Biochemist: What is the target?

Structural biologist: An SB domain-containing protein from the Pentapetalae group of flowering plants, though our sequence may be just one domain of it.

Biochemist: And the site?

Structural biologist: It spans two helical stretches, the loop before the first, and the C-terminal tail. The structures and binding effects we discuss are all computed, not measured.

Biochemist: Here is the target sequence: MLSEQIGEVANAIKKMSQNQLDVAELYKEVMEIEGFDEATLAHAFDYLVDKERVAKAFIVKSVKLKKLWLEDFLNRRESGY

The starting binder is this antibody Fv: VH: QVQLVQSGAEVKKPGSSVKVSCKASGGTRNYYDISWVRQAPGQGLEWMGWISLLSGKNNYAQKFQGRVIITADESSNTAYMELNSLKSEDTAVYYCAKSYWYYDSSSGYYYYTPFDIWGQGTMVTVSS VL: DIVLTQTPLSLPVSLGDQASISCRSSQSLLRSNGNTYLHWYLQKPGQSPKLLIYKVSNRFSGVPDRFSGSGSGTDFTLKISRVEAEDLGVYFCSQLGKKHATTFGAGTKLELK

Backbone model:
Amino acid sequence: MLSEQIGEVANAIKKMSQNQLDVAELYKEVMEIEGFDEATLAHAFDYLVDKERVAKAFIVKSVKLKKLWLEDFLNRRESGY
Amino acid sequence: QVQLVQSGAEVKKPGSSVKVSCKASGGTRNYYDISWVRQAPGQGLEWMGWISLLSGKNNYAQKFQGRVIITADESSNTAYMELNSLKSEDTAVYYCAKSYWYYDSSSGYYYYTPFDIWGQGTMVTVSS
Amino acid sequence: DIVLTQTPLSLPVSLGDQASISCRSSQSLLRSNGNTYLHWYLQKPGQSPKLLIYKVSNRFSGVPDRFSGSGSGTDFTLKISRVEAEDLGVYFCSQLGKKHATTFGAGTKLELK
Repeated sequence: MLSEQIGEVANAIKKMSQNQLDVAELYKEVMEIEGFDEATLAHAFDYLVDKERVAKAFIVKSVKLKKLWLEDFLNRRESGY
Repeated sequence: QVQLVQSGAEVKKPGSSVKVSCKASGGTRNYYDISWVRQAPGQGLEWMGWISLLSGKNNYAQKFQGRVIITADESSNTAYMELNSLKSEDTAVYYCAKSYWYYDSSSGYYYYTPFDIWGQGTMVTVSS
Repeated sequence: DIVLTQTPLSLPVSLGDQASISCRSSQSLLRSNGNTYLHWYLQKPGQSPKLLIYKVSNRFSGVPDRFSGSGSGTDFTLKISRVEAEDLGVYFCSQLGKKHATTFGAGTKLELK
């Protein structure tokens, strides 16, 4: 029936959306991190939004592990040395 | 605003050790790196090493390798500097100082900030 | 290893004088990112050092505009356009090296004649 086919399509769309990166959630999770300046957090967010698998892993990290990730991110990006 | 408060003055005998504390307070839960810098009477400034208050990653000046141990306690936001096998030449004021990573959006580069905040200093006297 | 050489080691002045302090590096401090991590600190008698100038020419917050920094490569200068009593003390240049290692110059004592 037509209503059943619509339900199947809606379920498929829901499953696809459950696997997509939630950019609004990523932004919130990054920008709420304490101990780093806003410019640093904004730059890390821009990096993460372009790296979907890394961003998904970041979102599920504990607050401490997110901070350690940021410290490592900064260390790897030190230039001129 | 962040303040760095150090432990009090110490008098030590040659061959012993000293452990000086540096507590970061007065700010939000900001994570910083703490460097240790000493100054012998009438002398200039000498960098000893640094530690991350977040990760505990550290590095020491070559001169102090094997004698200095720099540690951190994240829960109390405190760094420690321990100097072993003390000699009279180790008589100095020991400072802690704060640094952190800064992103410069105009250049697109990160840099390690200068020491914008210093502790009050801890006099360590090594005498027989 | 980078050595910073400050001249003069002692600079006697009268209040209102212009003062000029030199810091010379044994190697260029220009990084590949175009920045130079050469900083200046003032240590007043009995006090901890305080940051004055960062990255050659940038005044730290609260530092009066009579302080200016300049230079590039290996040669750097701190100038005070009109010395005030609160400016007396020892001035140190510093640089940031590998693995965040810091090197200081020997210091320049700004003192009254």

Structural biologist: Numbering is sequential along each chain. H: and L: mark the binder's heavy and light chains, and unprefixed residues are the target's. Each round tests a mutation against the parent, the best design so far.

Biochemist: H:Leu54, in CDR-H2, rests against Lys64, Lys67, Leu68 and Glu71. True or false: isoleucine in its place changes binding very little.

Structural biologist: True, as predicted, so the parent stays. Isoleucine touches Phe36 and Lys67 instead, and H:Trp101 loses its hydrogen bond to Asn75. A similar hydrophobic side chain seems able to find comparable packing.

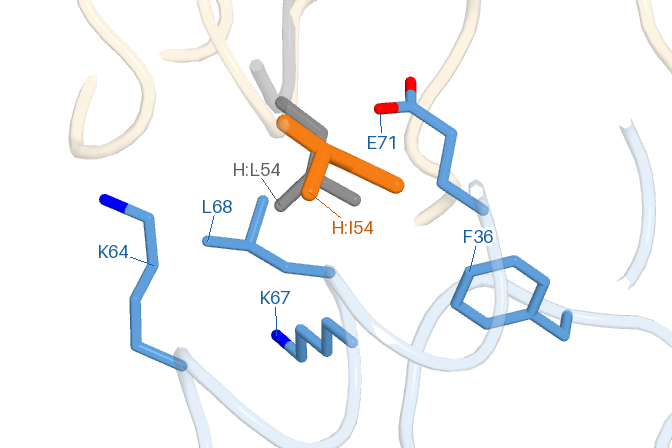
Isoleucine in place of H:Leu54 near Phe36, Lys64, Lys67, Leu68 and Glu71, with the old side chain gray, the new one orange and target residues blue. Throughout, dashed lines are the polar contacts of just the one model drawn; the description keeps to bonds found in a majority of the models.

Biochemist: L:His100, in CDR-L3, only grazes Glu78. What happens with arginine in its place?

Structural biologist: Predicted binding improves, and this becomes the parent. Arginine forms a salt bridge with Glu78 and a hydrogen bond to Asn75. Its reach and dependable positive charge probably suit that acidic spot.

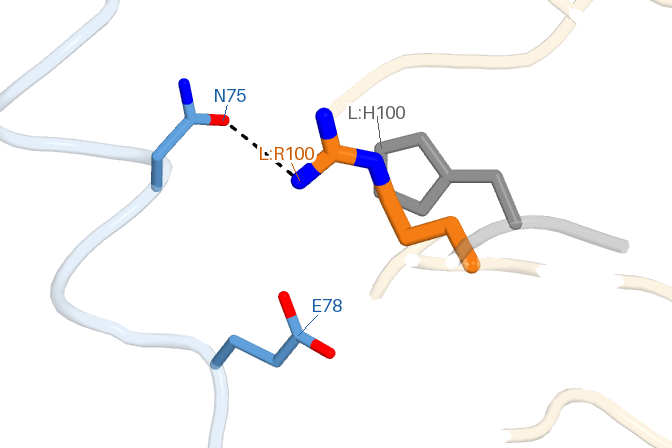
Arginine in place of L:His100, with Asn75 and Glu78.

Biochemist: H:Lys57, in CDR-H2, brushes Asn75. How would binding shift with tyrosine in its place?

Structural biologist: It is predicted to weaken greatly, so we keep lysine. The variant has no reliable pose to interpret. Perhaps a rigid ring fits poorly, or the charge matters near Glu71.

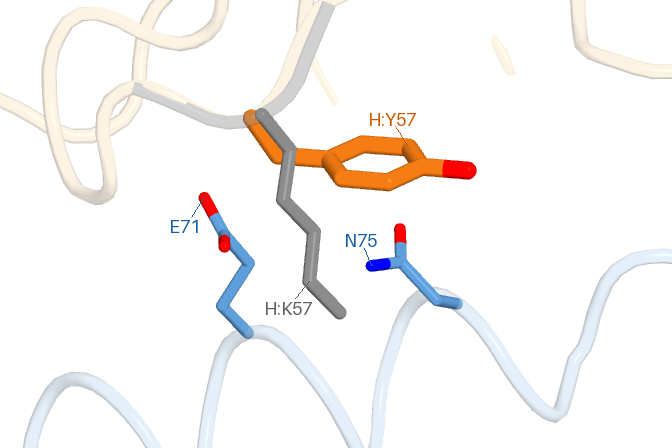
Tyrosine in place of H:Lys57, overlaid on the parent's pose beside Glu71 and Asn75.

Biochemist: H:Asn30, in CDR-H1, makes slight contact with Gly35. How does aspartate in its place rank?

Structural biologist: Level with the parent in predicted binding, so it isn't adopted. It gains a salt bridge with Lys67 and a backbone hydrogen bond with Gly35. The cost of stripping water from the charges may cancel the benefit.

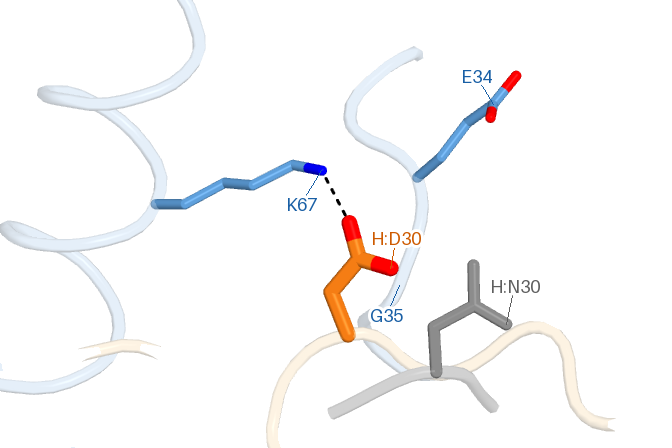
Aspartate in place of H:Asn30, with Glu34, Gly35 and Lys67.

Biochemist: H:Tyr110, in CDR-H3, hydrogen-bonds to His43 and lies against it, Leu74 and Arg77. How does aspartate in its place affect the favourability of binding?

Structural biologist: Computed favourability drops sharply, and tyrosine stays. No trustworthy pose emerges, but a short, charged side chain presumably cannot replace a ring that bridges both helical stretches.

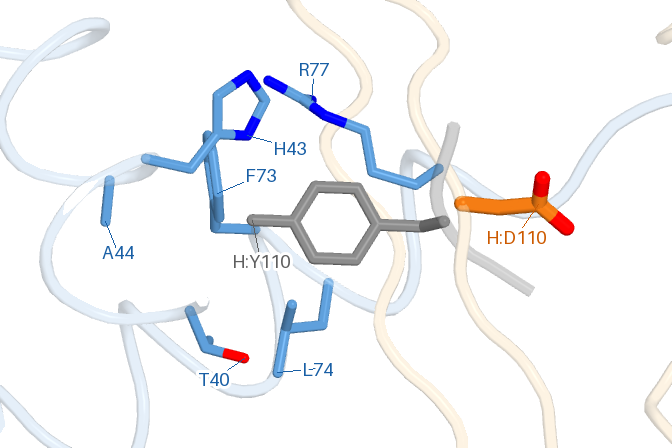
Aspartate in place of H:Tyr110, overlaid on the parent's pose among Thr40, His43, Phe73, Leu74 and Arg77.

Biochemist: H:Ser52, in CDR-H2, hydrogen-bonds to Glu71. Is leucine in its place expected to increase affinity?

Structural biologist: No, a decrease is expected, and we keep serine. Leucine touches Glu71 and Asn75 but has no hydroxyl to offer the carboxylate. The salt bridge from framework residue H:Glu74 to Lys64 also goes, suggesting that the extra bulk shifts the fit.

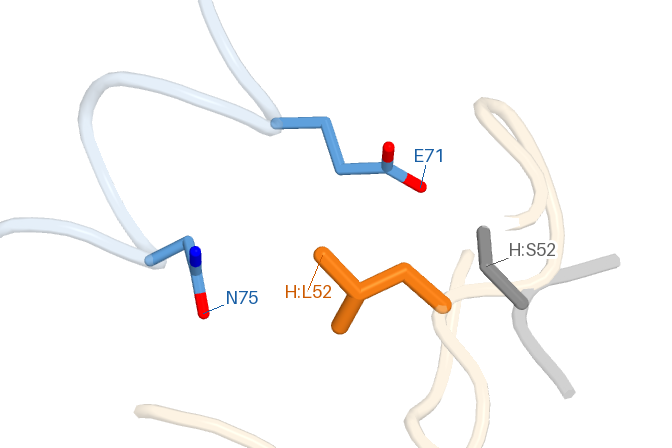
Leucine in place of H:Ser52, with Glu71 and Asn75.

Biochemist: H:Trp101, in CDR-H3, covers Leu74, Asn75 and Glu78 and hydrogen-bonds to Asn75. True or false: proline in its place changes binding very little.

Structural biologist: False; predicted binding improves, giving a new parent. Proline touches only Leu74, but H:Tyr109 gains contact with Ser79, while H:Tyr110 reaches Phe73 and forms a backbone hydrogen bond with Arg77. A compact, rigid residue may let the rest of the loop settle better.

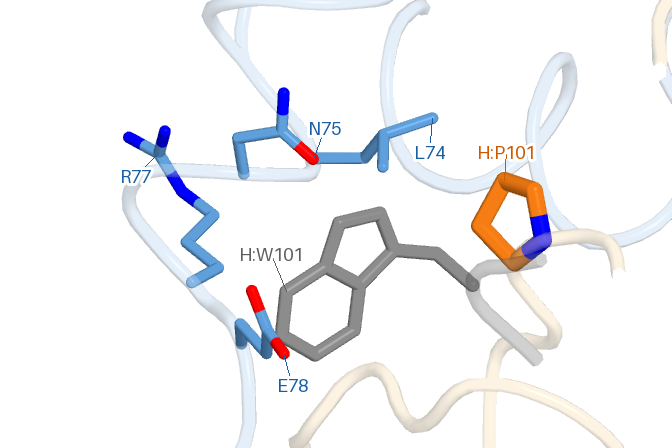
Proline in place of H:Trp101, with Leu74, Asn75, Arg77 and Glu78.

Biochemist: H:Asp33, in CDR-H1, has no steady target contact in this parent. What happens with leucine in its place?

Structural biologist: Predicted binding improves, and we carry it forward. Leucine makes no steady contact either, though H:Tyr112 now meets Leu74. The effect looks indirect: it may support CDR-H3, or help by removing a negative charge that lay near Glu71 in the starting design.

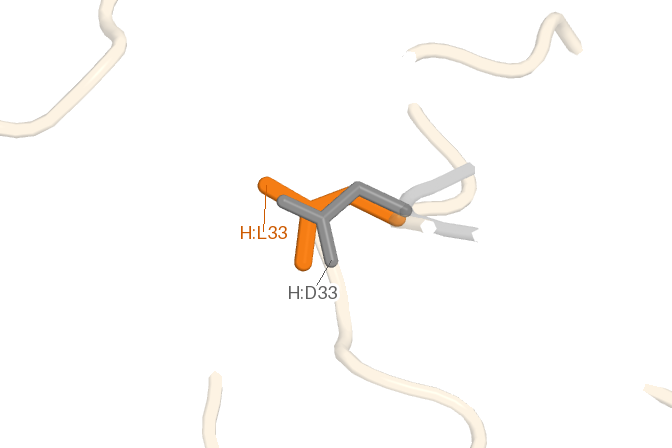
Leucine in place of H:Asp33, with no target residue close enough to draw.

Biochemist: L:Ser32, in CDR-L1, lightly touches Gly80. How would binding shift with glycine in its place?

Structural biologist: The prediction shows no real shift, so the parent stands. Glycine keeps that faint contact, and H:Tyr111 gains one with Ser79. The serine side chain apparently contributes little here.

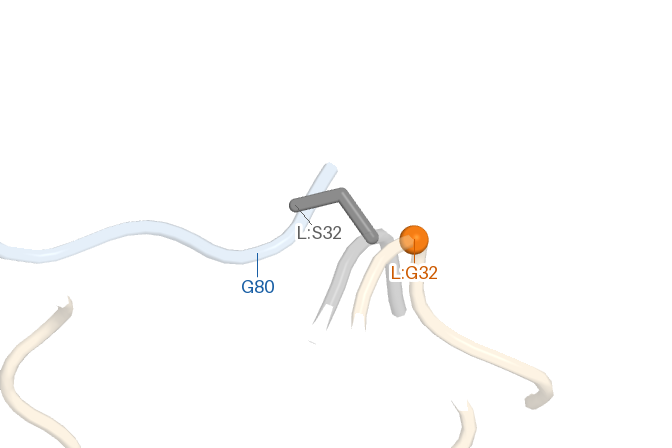
Glycine in place of L:Ser32, with Gly80.

Biochemist: H:Tyr103, in CDR-H3, sits against Ala39 and His43 and hydrogen-bonds to the latter. Where does arginine in its place rank?

Structural biologist: Level in predicted binding, and tyrosine remains. Arginine gives up Ala39 but keeps both the packing and the hydrogen bond at His43. Its flat, polar end can plausibly do much of the ring's job.

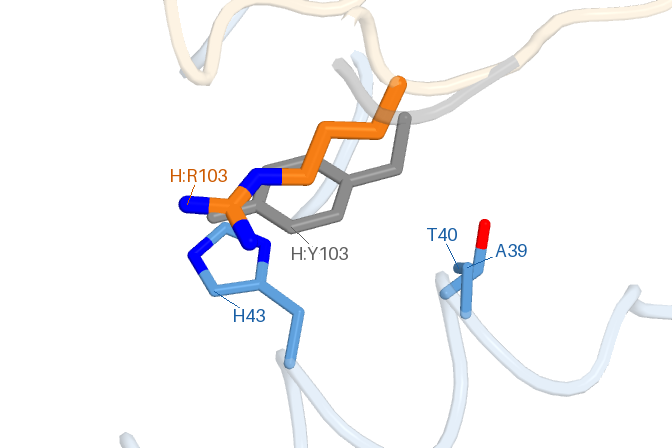
Arginine in place of H:Tyr103, with Ala39, Thr40 and His43.

Biochemist: L:Arg100 lies along Glu78 and forms a salt bridge with it. How does phenylalanine in its place affect the favourability of binding?

Structural biologist: It goes down in the prediction, so arginine stays. The ring still touches Glu78, but the salt bridge is gone, and new contacts elsewhere don't compensate. Taken with the histidine comparison, this suggests that charge matters more than bulk.

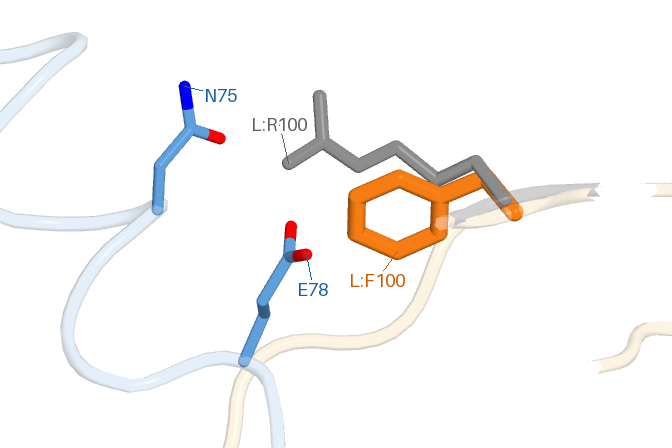
Phenylalanine in place of L:Arg100, with Asn75 and Glu78.

Biochemist: Back to H:Leu54, still against Lys64, Lys67, Leu68 and Glu71. Is proline in its place expected to increase affinity?

Structural biologist: No, a decrease is expected, and leucine is kept. Proline merely skims Phe36, Lys67, Leu68 and Glu71. Unlike leucine or isoleucine, it probably projects too little to pack well, and it may constrain the loop awkwardly.

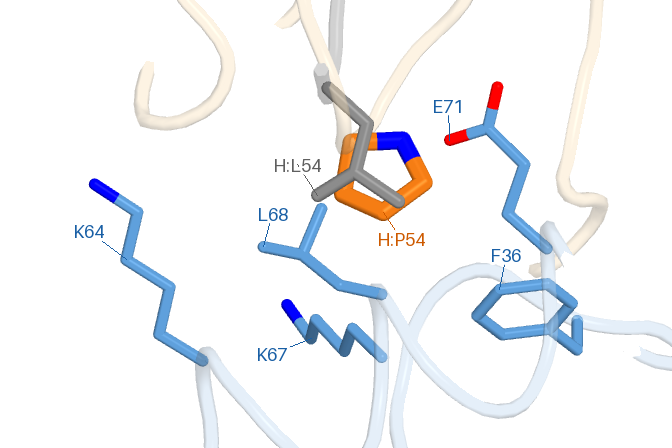
Proline in place of H:Leu54, with Phe36, Lys64, Lys67, Leu68 and Glu71.

Biochemist: L:Asn33, in CDR-L1, just reaches Ser79. True or false: aspartate in its place changes binding very little.

Structural biologist: False; predicted binding improves, and this is now the parent. Aspartate sits more firmly against Ser79, L:Arg31 also meets that residue, and L:Leu96 gains a backbone hydrogen bond to Tyr81. The tail seems better seated, though the contacts don't explain why a negative charge helps.

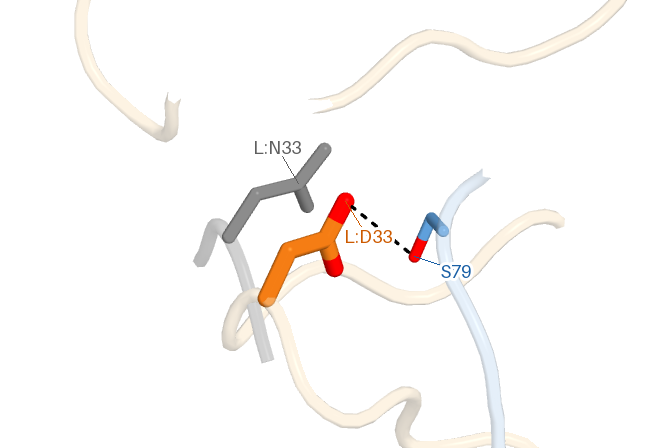
Aspartate in place of L:Asn33, with Ser79.

Biochemist: H:Pro101 touches Leu74. What happens with tryptophan back in its place?

Structural biologist: Predicted binding deteriorates, so proline stays. Tryptophan regains Asn75 and Glu78 alongside Leu74, but H:Tyr112 loses its contacts with Leu74 and Asn75, including a hydrogen bond. The large ring seems to compete with its neighbours, which fits the earlier swap too.

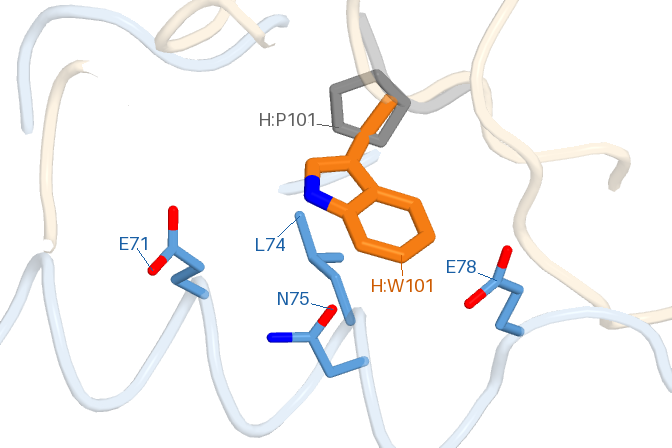
Tryptophan in place of H:Pro101, with Glu71, Leu74, Asn75 and Glu78.

Biochemist: H:Ser55, in CDR-H2, hydrogen-bonds to Glu71. How would binding shift with tyrosine in its place?

Structural biologist: It is predicted to weaken a great deal, and we keep serine. Tyrosine lies against Leu68 without bonding to Glu71, and contacts are lost at Lys64, Asn75 and Tyr81. Its hydroxyl probably sits too far out, while its bulk disturbs the wider interface.

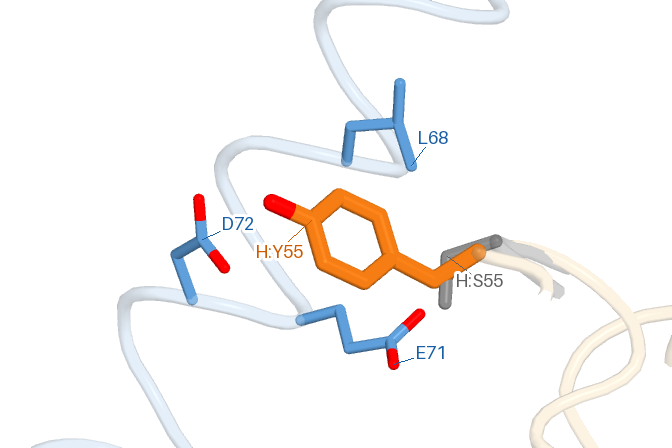
Tyrosine in place of H:Ser55, with Leu68, Glu71 and Asp72.

Biochemist: L:Arg31, in CDR-L1, runs along Ser79, Gly80 and Tyr81 and hydrogen-bonds to the Ser79 backbone. How does aspartate in its place rank?

Structural biologist: Below the parent in predicted binding, so it is dropped. Aspartate retains only a hydrogen bond to Ser79, while L:Ser32 loses its bonds to Gly80 and L:Leu96 its bond to Tyr81. Arginine's length, and perhaps its charge, appears to hold the tail in position.

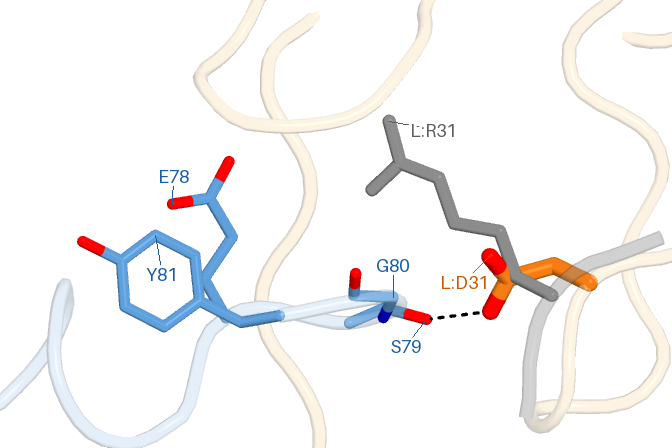
Aspartate in place of L:Arg31, with Glu78, Ser79, Gly80 and Tyr81.

Biochemist: H:Lys57 now grazes Glu71. How does arginine in its place affect the favourability of binding?

Structural biologist: It is essentially unaffected in the prediction, and lysine remains. Arginine makes the same slight contact. Given the tyrosine result, a flexible, positive side chain seems to suit this position, although we cannot separate shape from charge.

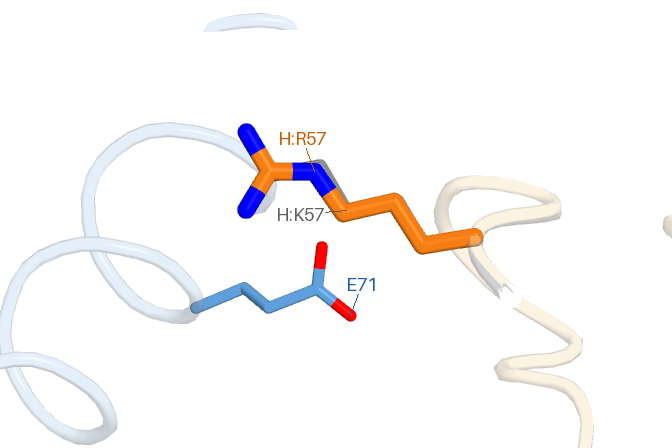
Arginine in place of H:Lys57, with Glu71.

Biochemist: H:Arg29, in CDR-H1, rests on Asp37 and forms a salt bridge with it. Is glutamine in its place expected to increase affinity?

Structural biologist: No change is expected, so the parent is retained. Glutamine trades the Asp37 contacts for a backbone hydrogen bond with Gly35. Either the exchange is even or that salt bridge is worth little.

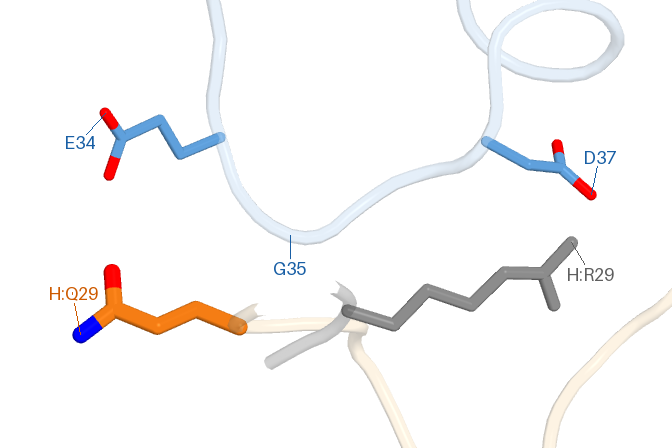
Glutamine in place of H:Arg29, with Glu34, Gly35 and Asp37.

Biochemist: Which design is best overall?

Structural biologist: The one carrying H:Leu33, H:Pro101, L:Asp33 and L:Arg100. It is predicted to bind far better than the start, and its interface is modelled with confidence.

Its sequence is: VH: QVQLVQSGAEVKKPGSSVKVSCKASGGTRNYYLISWVRQAPGQGLEWMGWISLLSGKNNYAQKFQGRVIITADESSNTAYMELNSLKSEDTAVYYCAKSYPYYDSSSGYYYYTPFDIWGQGTMVTVSS VL: DIVLTQTPLSLPVSLGDQASISCRSSQSLLRSDGNTYLHWYLQKPGQSPKLLIYKVSNRFSGVPDRFSGSGSGTDFTLKISRVEAEDLGVYFCSQLGKKRATTFGAGTKLELK

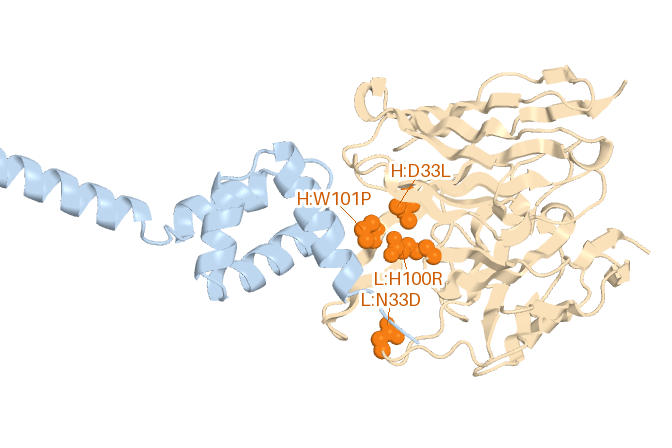
The whole final complex, with the target pale blue, the binder pale orange and side chains that differ from the start as orange spheres.

Biochemist: So what does this target want from a binder?

Structural biologist: The predictions favor small hydrogen-bonding side chains, H:Ser52 and H:Ser55, at Glu71, with leucine or isoleucine at H:54 against the same helix. They favor the ring of H:Tyr110 spanning His43 to Arg77, and compact H:Pro101 leaving room for H:Tyr112 at Leu74 and Asn75. Glu78 is best met by the positive charge of L:Arg100, and the tail by L:Arg31 and L:Asp33. Away from close contact, they prefer leucine to aspartate at H:33, and lysine or arginine at H:57. Positions H:29, H:30, H:103 and L:32 tolerate the alternatives tried.

They disfavor bulk at H:52, H:55 and H:101, proline at H:54, aromatic rings at H:57 and L:100, and aspartate at H:110 or L:31. Throughout, they favor side chains that let their neighbours fit, even over ones that touch more of the target themselves.